Designing an antibody against the ClpXP protease specificity-enhancing factor

The surface our antibody covers has two parts: a loop running into a short helix, and a neighbouring stretch of beta strands. It belongs to the ClpXP protease specificity-enhancing factor of Betaproteobacteria. Every structure and binding effect we discuss is computed, and none is measured.

Here is the target: MDKKKPYLIKAIYDWCLNENTTPFLTVRLNGKSVVPIQFINEAEITLNISASATNGLSFNENDISFKARFNGIEEYLSIDYIEITAIFSKEDGDGLLFEVNTNNESSKQNSYKNSHLKVIK

Here is the starting binder, an antibody Fv: VH: EVQLVESGGGLVQPGGSLRLSCAASGFDDDVHVYHWVRQAPGKGLEWVASIIPRPDVTYYADSVKGRFTISADTSKNTAYLQMNSLRAEDTAVYYCARAVRLYGQLLIAYWGQGTLVTVSS VL: DIQMTQSPSSLSASVGDRVTITCRASQSIDIGLAWYQQKPGKAPKLLIYSAKKLQSGVPSRFSGSRSGTDFTLTISSLQPEDFATYYCQQSYSNSSRTFGQGTKVEIK

Co-folded model of the target and the binder:
């Protein structure tokens, strides 16, 4: 499963680009991703990863890396694929959901549920 | 065991150039984030430059902007500092350092032993 | 750049004393503050990150605290091996890694 996840995410990202829609990424933070320090205590964040919202976006072996602005400051981000819970089109609400295995922590399944989204295990 | 080894220091006249190298070995992470930190004789630590691969992002202290260039070759596990238009105040021990990804942050954790650069007539 | 103002510049203390070193950031850095120890002739060593978290292998006599933009490193019972210079460093922004001026701790 984990080895296919980067390819599935890239596919939805590319679909968003072809349809001129905005790819959104949801991330459940558990210490593997590098994010601006004001977010490190958030349970989950949602990121706009469109070309207009990012600089230097790269799909790597274990992470998606890019720069983005937060409060007018450009920050470096590295999003570990294991922490990605969804990629979807903002405009269509369609995309893919991923289950994230978090030891010692209960997952809230209602934080982002949509009947158009399919869970990938 | 992890190791960082700096080389390329020496005596140079004002206005001259030097290229420092930092060879990394024993690391099995894919972070590849390097820093140069210098320490003038009897003085404190001064951050000089940083490089984050993917995207290839560089940052410089104001005191060296336009004169110094940090680079890295991740395939050789090596970082470099090209120092041009050297001045007497650039005299220092130059440490190479490498980041660790820890609790959602990139932290300077691994240090070399330093290489001395002396800028003197 | 975010300026880090560290005090005192030096201090002398006896083995067993409680030692406190302070660092003030010129603007909010949240918990993005690290503490380093440097012994003469050696490279620095990371002690504390995220203001309060101890690096692996660091003795529990070291602790960090935060009040707004004021950060404190405390050594609860100074040991002979704690003779060193201590630096704070802002770790809030990846675009710079400024250090404080350092605090030299001398053991008497």
């Amino acid at each position: 499963m984990d080895k296919k996840k980067p390819y599935l995410i890239k596919a939805i990202y590319d679909w968003c680009l072809n349809e001129n829609t905005t790819p959104f990424l949801t991330v459940r933070l558990n210490g593997k991703s590098v994010v601006p320090i004001q977010f490190i205590n958030e349970a989950e964040i949602t990121l706009n990863i469109s070309a207009s919202a990012t600089n230097g976006l790269s799909f790597n072996e274990n992470d998606i890396s890019f720069k983005a602005r937060f409060n007018g400051i450009e920050e470096y981000l590295s999003i570990d694929y294991i922490e990605i819970t969804a990629i979807f089109s903002k405009e269509d609400g369609d995309g893919l959901l991923f289950e994230v295995n978090t030891n010692n922590e209960s997952s809230k399944q209602n934080s982002y549920k949509n009947s158009h989204l399919k869970v990938i295990k | 065991e992890v190791q960082l080894v700096e080389s390329g220091g020496g005596l140079v006249q004002p206005g001259g150039s030097l290229r420092l190298s930092c060879a990394a070995s024993g690391f099995d992470d894919d972070v590849h984030v390097y820093h140069w930190v210098r320490q003038a004789p009897g003085k404190g630590l001064e951050w000089v430059a940083s490089i984050i691969p993917r995207p290839d992002v560089t940052y410089y202290a104001d005191s060296v902007k336009g004169r110094f260039t940090i680079s890295a070759d991740t395939s050789k596990n090596t970082a470099y500092l090209q120092m041009n238009s050297l001045r007497a105040e650039d005299t220092a021990v130059y440490y190479c350092a490498r980041a660790v990804r820890l609790y959602g942050q990139l932290l300077i954790a691994y240090w070399g032993q330093g290489t001395l650069v002396t800028v003197s007539s | 750049d975010i300026q880090m103002t560290q005090s005192p510049s030096s201090l002398s203390a006896s083995v067993g004393d409680r030692v406190t070193i302070t660092c003030r950031a010129s603007q909010s850095i949240d918990i993005g503050l690290a503490w380093y120890q440097q012994k003469p002739g050696k490279a620095p060593k990371l002690l504390i990150y995220s203001a309060k978290k101890l690096q692996s292998g660091v003795p529990s006599r070291f602790s960090g605290s935060r009040s707004g933009t004021d950060f404190t490193l405390t050594i609860s019972s100074l040991q002979p091996e704690d003779f060193a210079t201590y630096y704070c460093q802002q770790s809030y922004s990846n675009s710079s890694r400024t250090f404080g001026q350092g605090t030299k701790v001398e053991i008497k």

Heavy- and light-chain residues carry the prefixes H: and L:, and target residues carry none. Numbering is sequential along each chain, with no antibody scheme applied. Each trial starts from the running best and is compared with it.

Trial 1. We begin with leucine in place of H:Ile52 in CDR-H2 and aspartate in place of H:Gly104 in CDR-H3. The pair is predicted to reduce affinity sharply. The isoleucine rests against Tyr76, and the glycine skims the loop around Ser33 and Val35. The variant cannot be placed reliably on the target, so contacts offer no explanation. We keep the starting design.

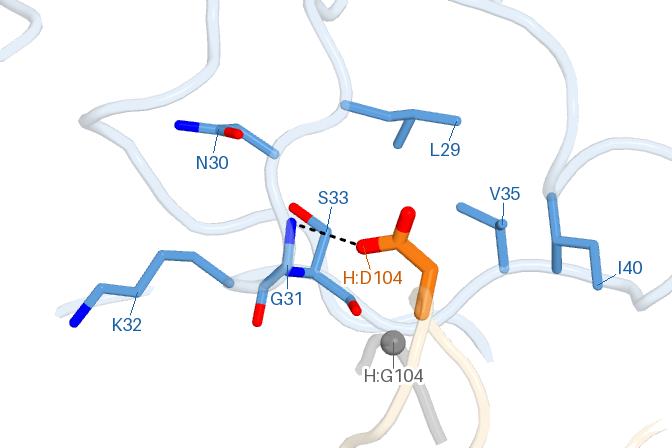
Aspartate in place of H:Gly104 near Ser33 and Val35, with the old side chain gray, the new one orange and the target blue, as in all close-ups. The close-ups each come from a single predicted structure, whose polar contacts are dashed; a bond that most other predictions lack is treated as absent in the text.

Trial 2. Next come glycine in place of H:Pro55 and leucine in place of H:Val57, both in CDR-H2. Against the running best, predicted binding is superior. Proline lies against Gly56, Ser65, Phe66 and Tyr76, whereas glycine makes a backbone hydrogen bond to Lys67. Leucine keeps valine's contact with Lys67 and also reaches Tyr76. These gains seem to outweigh a lost backbone bond from H:Arg54 to Ser65 and the approach of H:Asp30 to the like-charged Asp63. Both swaps go forward.

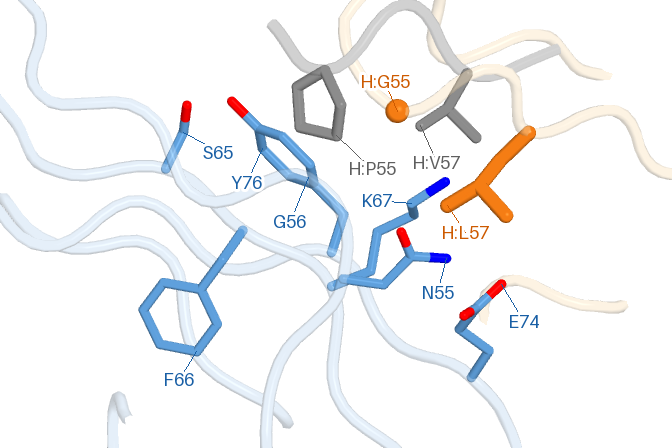
Glycine in place of H:Pro55 and leucine in place of H:Val57, with Ser65, Lys67 and Tyr76.

Trial 3. In CDR-L3, we put glutamine in place of L:Asn94 and alanine in place of L:Ser95. The complex shows improved binding in the model. Asparagine only grazes Glu75 and Tyr76. Glutamine, one carbon longer, settles against both and hydrogen-bonds to the Tyr76 backbone, while alanine just brushes Ile73. H:Arg54 also meets Tyr76, and H:Tyr59 bonds to the Glu74 backbone. Extra reach is a plausible explanation, and we keep both swaps.

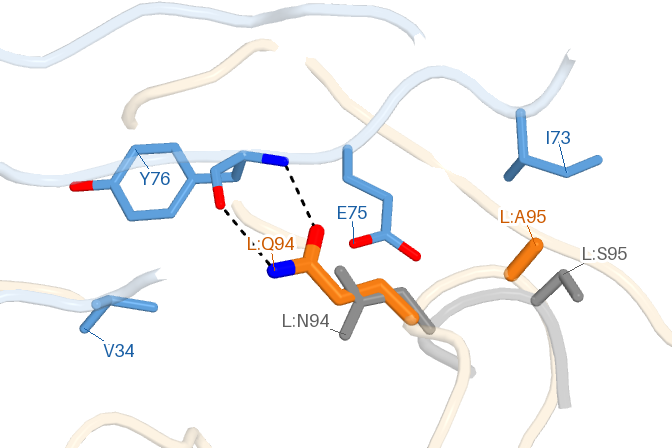
Glutamine in place of L:Asn94 and alanine in place of L:Ser95, with Ile73, Glu75 and Tyr76.

Trial 4. With isoleucine in place of H:Val31 in CDR-H1 and threonine in place of L:Ser93 in CDR-L3, predicted binding improves. Where serine hardly reaches Glu75, threonine hydrogen-bonds to it, perhaps because its methyl group helps orient the hydroxyl. Isoleucine gives up valine's faint contact with Tyr76, and H:Leu106 leaves that ring too. The pair joins the running best.

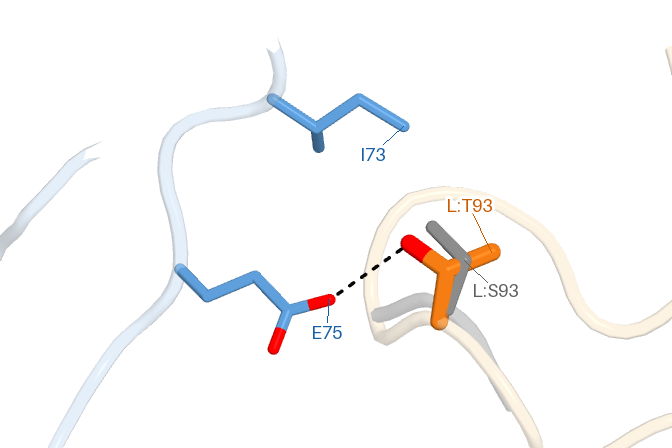
Threonine in place of L:Ser93, with Ile73 and Glu75.

Trial 5. Now take aspartate in place of H:Leu57 and methionine in place of L:Gln94. Computationally, this binder compares very unfavorably with the running best. Aspartate forms a salt bridge with Lys67 but loses leucine's hold on Tyr76. Methionine, which lacks glutamine's amide, makes no lasting contact. H:Arg54 lets go of Tyr76, and the H:Gly55 bond to Lys67 disappears. One salt bridge apparently cannot repay all that, so we drop both swaps.

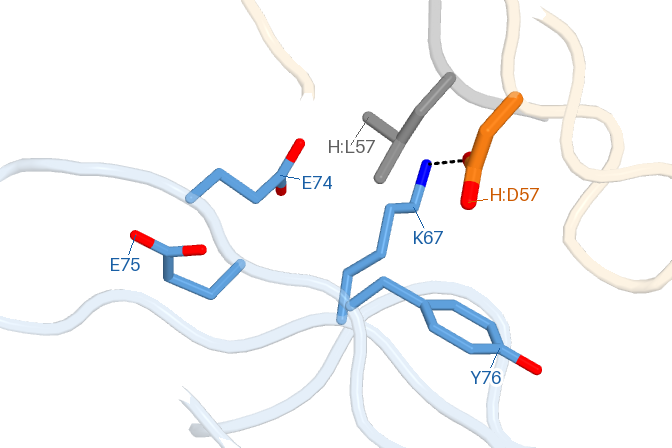
Aspartate in place of H:Leu57, with Lys67, Glu74, Glu75 and Tyr76.

Trial 6. We try glutamate in place of H:Leu57 and valine in place of L:Asp30 in CDR-L1. The predicted loss of affinity is large. Leucine sits against Lys67 and Tyr76, while the aspartate lies at the fringe, by Ile37 and Gln38. No trustworthy complex emerges. An acid may be unwelcome near Glu74 and Glu75, but that is conjecture. Neither swap stays.

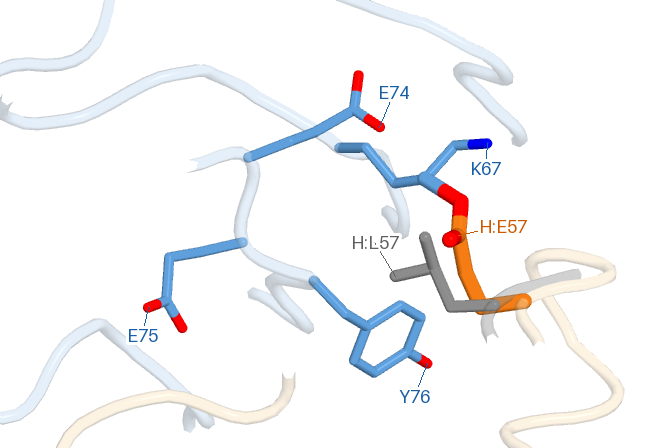
Glutamate in place of H:Leu57, with Lys67, Glu74, Glu75 and Tyr76.

Trial 7. Here we have leucine in place of H:Ile52 and proline in place of L:Gly32 in CDR-L1. Set against the running best, modelled binding is far inferior. Leucine still meets Tyr76, and proline presses against Ile37 and Ile40, where glycine makes only a glancing contact. L:Asp30 gains a hydrogen bond to Asn41, while L:Thr93 loses its bond to Glu75. These contacts hardly explain so large a fall, though leucine at H:52 has now appeared in two. We discard the pair.

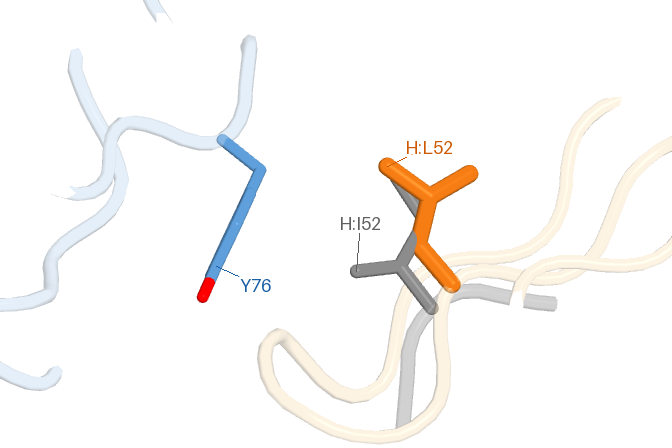
Leucine in place of H:Ile52, with Tyr76.

Trial 8. Following methionine in place of H:Ile52 and isoleucine in place of H:Leu57, the complex shows severely impaired binding in the model. Methionine keeps the Tyr76 contact, but the new isoleucine holds only Lys67, and H:Arg54 loses its hydrogen bond to Tyr76. All the exchanged side chains are hydrophobic, which suggests that exact shape matters around this ring. The running best stands.

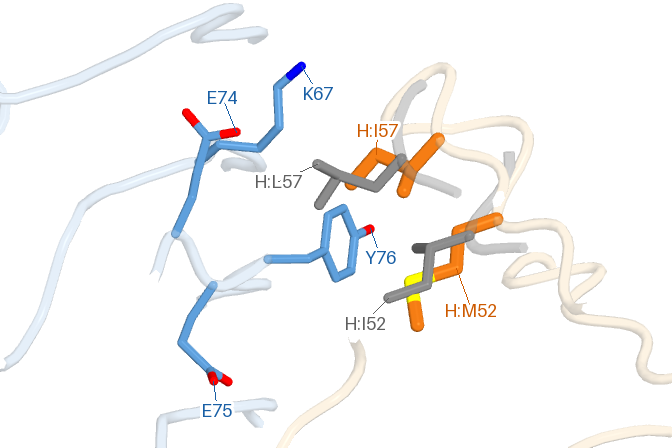
Isoleucine in place of H:Leu57 and methionine in place of H:Ile52, with Lys67 and Tyr76.

Trial 9. With lysine in place of H:Arg101 in CDR-H3 and tyrosine in place of L:Ser91 in CDR-L3, binding is expected to improve. Like arginine, lysine bonds to the Lys32 backbone and lies along Lys32 and Val34. Tyrosine covers Ile37, which serine scarcely reaches, and burying that hydrophobic side chain may be the benefit. H:Gln105 trades its Ile40 contact for a bond to the Val35 backbone, and H:Leu57 reaches Glu75. Although the hydrogen bonds from L:Tyr92 to Asn71 and L:Thr93 to Glu75 disappear, both swaps go forward.

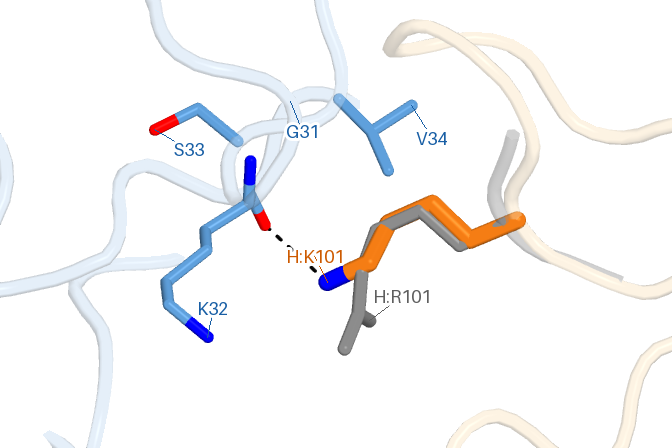
Lysine in place of H:Arg101, with Lys32, Ser33 and Val34.

Trial 10. Consider threonine in place of H:Gln105 and serine in place of L:Asp30. Computationally, the binder compares unfavorably with the running best. Threonine touches Ile37 and Ile40 but lacks glutamine's bond to the Val35 backbone, presumably being too short. Serine, like aspartate, stays peripheral. The missing bond is the likelier cost, and we keep neither swap.

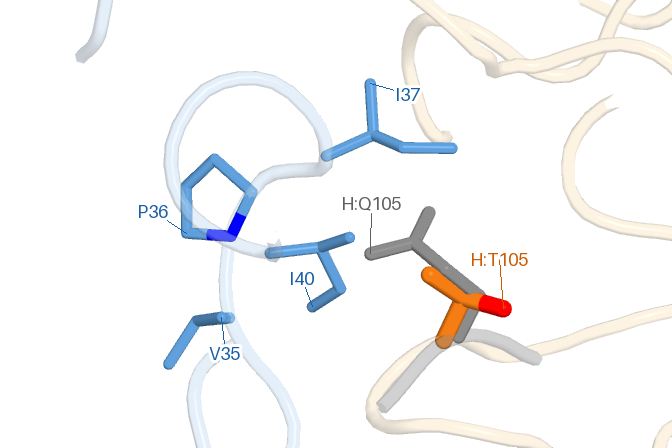
Threonine in place of H:Gln105, with Val35, Ile37 and Ile40.

Trial 11. Arginine in place of H:Leu57 and tyrosine in place of H:Lys101 together are predicted to reduce affinity greatly. Leucine now spans Lys67, Glu74, Glu75 and Tyr76, while lysine holds Lys32 and Val34. Both parts of the interface are thus altered, but without a dependable model of the complex we cannot say which suffers. We set the pair aside.

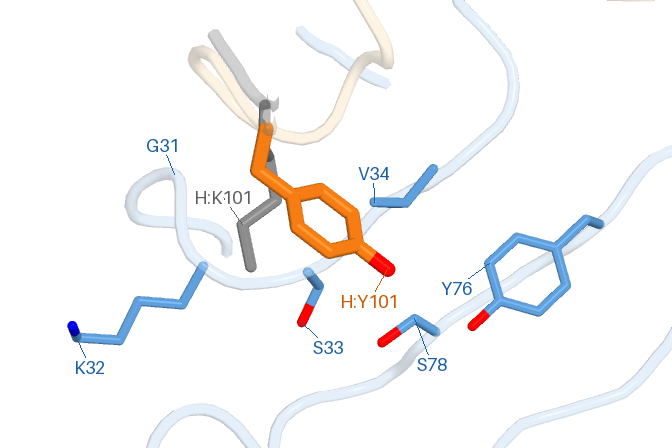
Tyrosine in place of H:Lys101, laid onto the earlier design's pose, with Lys32, Val34 and Tyr76.

Trial 12. We set asparagine in place of H:Gly104 and serine in place of L:Asp30 against the running best, and predicted binding is essentially indistinguishable. Asparagine preserves glycine's backbone-to-backbone bond with Val35, nestles against Leu29, Gly31 and Ser33, and bonds to the Ser33 backbone. Serine remains marginal. There seems to be room at H:104, but the added contacts bring no evident gain, so nothing is carried forward.

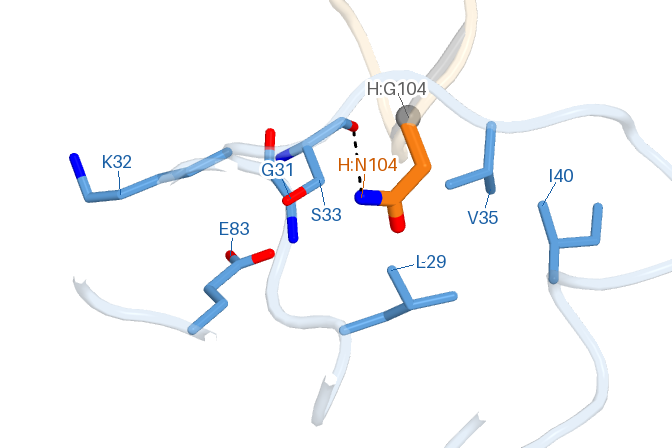
Asparagine in place of H:Gly104, with Leu29, Gly31, Ser33 and Val35.

Trial 13. Following serine in place of L:Asp30 and aspartate in place of L:Ile31, modelled binding is about unchanged. Serine has no persistent contact, and the new aspartate only brushes Ile37 and Asn41, where isoleucine leans on Ile37 and Ile40. This edge of CDR-L1 appears forgiving, perhaps because other residues also cover the helix. The running best remains.

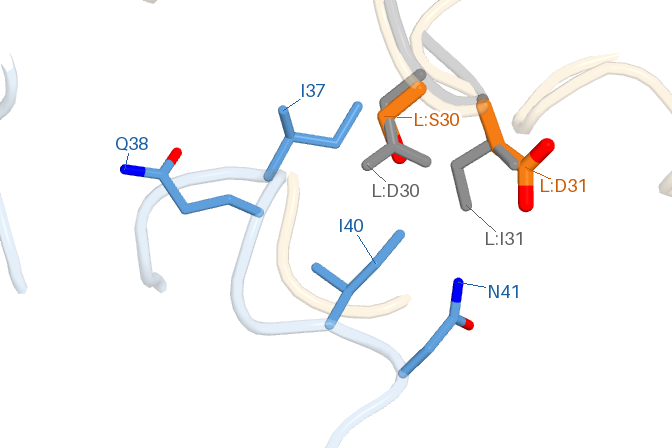
Aspartate in place of L:Ile31 and serine in place of L:Asp30, with Ile37, Ile40 and Asn41.

Trial 14. With histidine in place of H:Tyr59 in CDR-H2 and valine in place of L:Ile31, predicted binding stays much the same. The shorter histidine loses tyrosine's bond to the Glu74 backbone. Valine keeps Ile37 but releases Ile40, which H:Gln105 picks up. Neither lost contact looks essential, and neither swap is adopted.

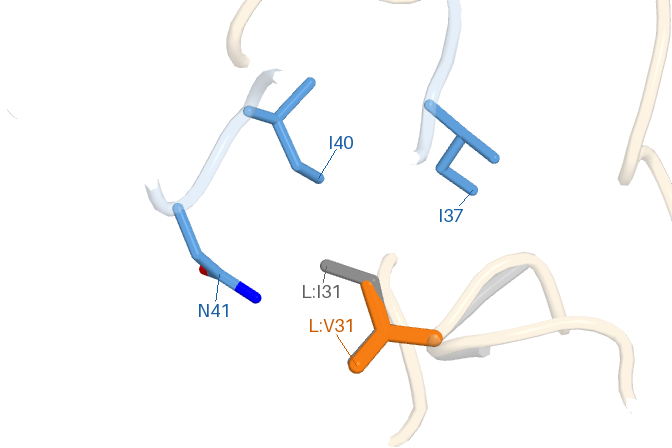
Valine in place of L:Ile31, with Ile37, Ile40 and Asn41.

Trial 15. Now we put phenylalanine in place of H:Gly55 and proline in place of H:Leu106 in CDR-H3. Computationally, this binds less well than the running best. Phenylalanine retains the backbone bond to Lys67 and spreads over Ser65, Phe66, Lys67 and Tyr76, but H:Arg54 shifts from Tyr76 to Ser65. Proline meets Tyr76 instead of Val34, and H:Gly104 loses its backbone bond to Val35. The new packing seems to displace more useful interactions, so we drop both swaps.

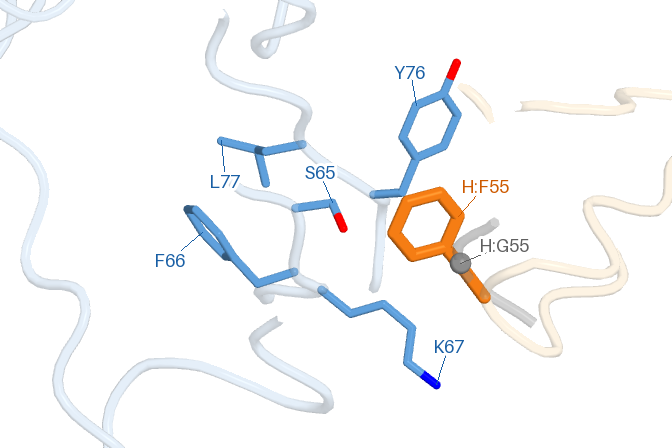
Phenylalanine in place of H:Gly55, with Ser65, Phe66, Lys67 and Tyr76.

Trial 16. Arginine in place of H:Ile52 and histidine in place of L:Tyr91 make a change predicted to cut affinity steeply. Arginine keeps the Tyr76 contact and adds a hydrogen bond to it, and L:Thr93 regains its bond to Glu75. However, histidine largely uncovers Ile37, H:Leu57 leaves Glu74 and Glu75, and L:Ile31 leaves Ile40. The polar gains apparently cannot replace the lost packing. Neither swap is kept.

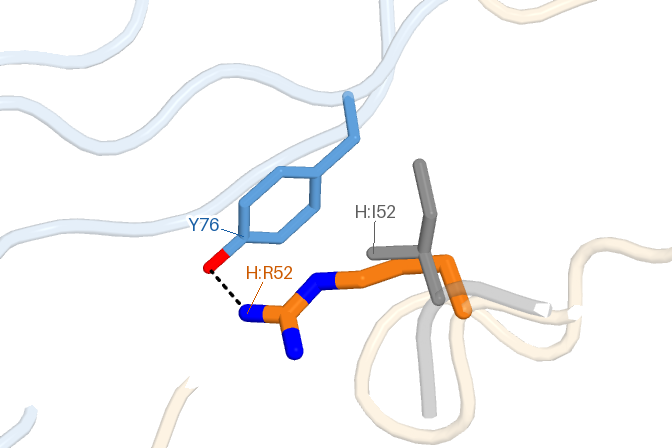
Arginine in place of H:Ile52, with Tyr76.

Trial 17. We compare phenylalanine in place of L:Ile31 and proline in place of L:Thr93 with the running best, and predicted binding is inferior. Phenylalanine only skims Ile37, giving up isoleucine's fit against the helix, while proline keeps threonine's contact with Ile73. L:Tyr92 gains a bond to Glu75, but H:Arg54 loses its bond to Tyr76 and H:Leu57 withdraws from both glutamates. Since L:31 tolerated other swaps, the disturbance along the strand may matter more. We leave both out.

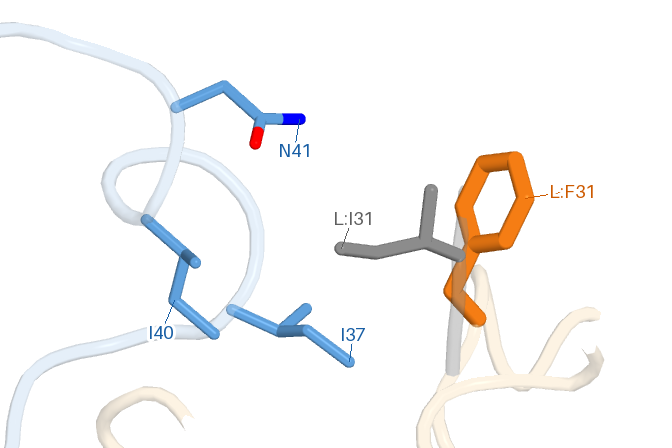
Phenylalanine in place of L:Ile31, with Ile37, Ile40 and Asn41.

The best design overall comes from trial 9 and includes the swaps of trials 2, 3 and 4. It is predicted to bind far better than the start, with a confidently modelled interface.

Here is its sequence: VH: EVQLVESGGGLVQPGGSLRLSCAASGFDDDIHVYHWVRQAPGKGLEWVASIIPRGDLTYYADSVKGRFTISADTSKNTAYLQMNSLRAEDTAVYYCARAVKLYGQLLIAYWGQGTLVTVSS VL: DIQMTQSPSSLSASVGDRVTITCRASQSIDIGLAWYQQKPGKAPKLLIYSAKKLQSGVPSRFSGSRSGTDFTLTISSLQPEDFATYYCQQYYTQASRTFGQGTKVEIK

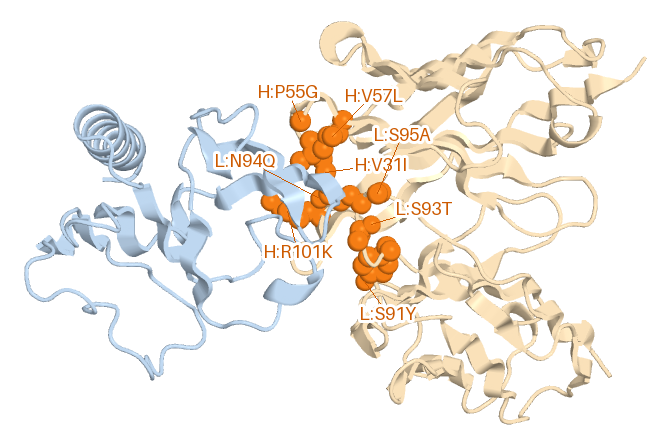
The final complex, with the target pale blue, the binder pale orange and side chains that differ from the start as orange spheres.

So what does this target want? Our swaps came in pairs, so individual roles are inferences. On the strands, the predictions favor a close fit around Tyr76: isoleucine at H:52, leucine at H:57, and arginine at H:54, which also forms a salt bridge with Asp63. Glycine at H:55 offers its backbone to Lys67, and glutamine at L:94 has the length and polarity to reach the Tyr76 backbone.

On the loop and helix, they favor lysine at H:101 along Lys32 and Val34, backbone contact with Val35 through H:Gly104 and H:Gln105, and tyrosines at L:91 and L:92 over Ile37. There is some latitude at L:30, L:31 and H:59.

The predictions argue against replacing H:Ile52, even with a similar hydrophobic residue, and against charge or isoleucine at H:57, since every such variant suffers a large computed loss. Above all, they discourage buying a new salt bridge or a bulkier contact at the expense of the fit around Tyr76, the cover over Ile37 or the hydrogen bonds to the Val35 backbone.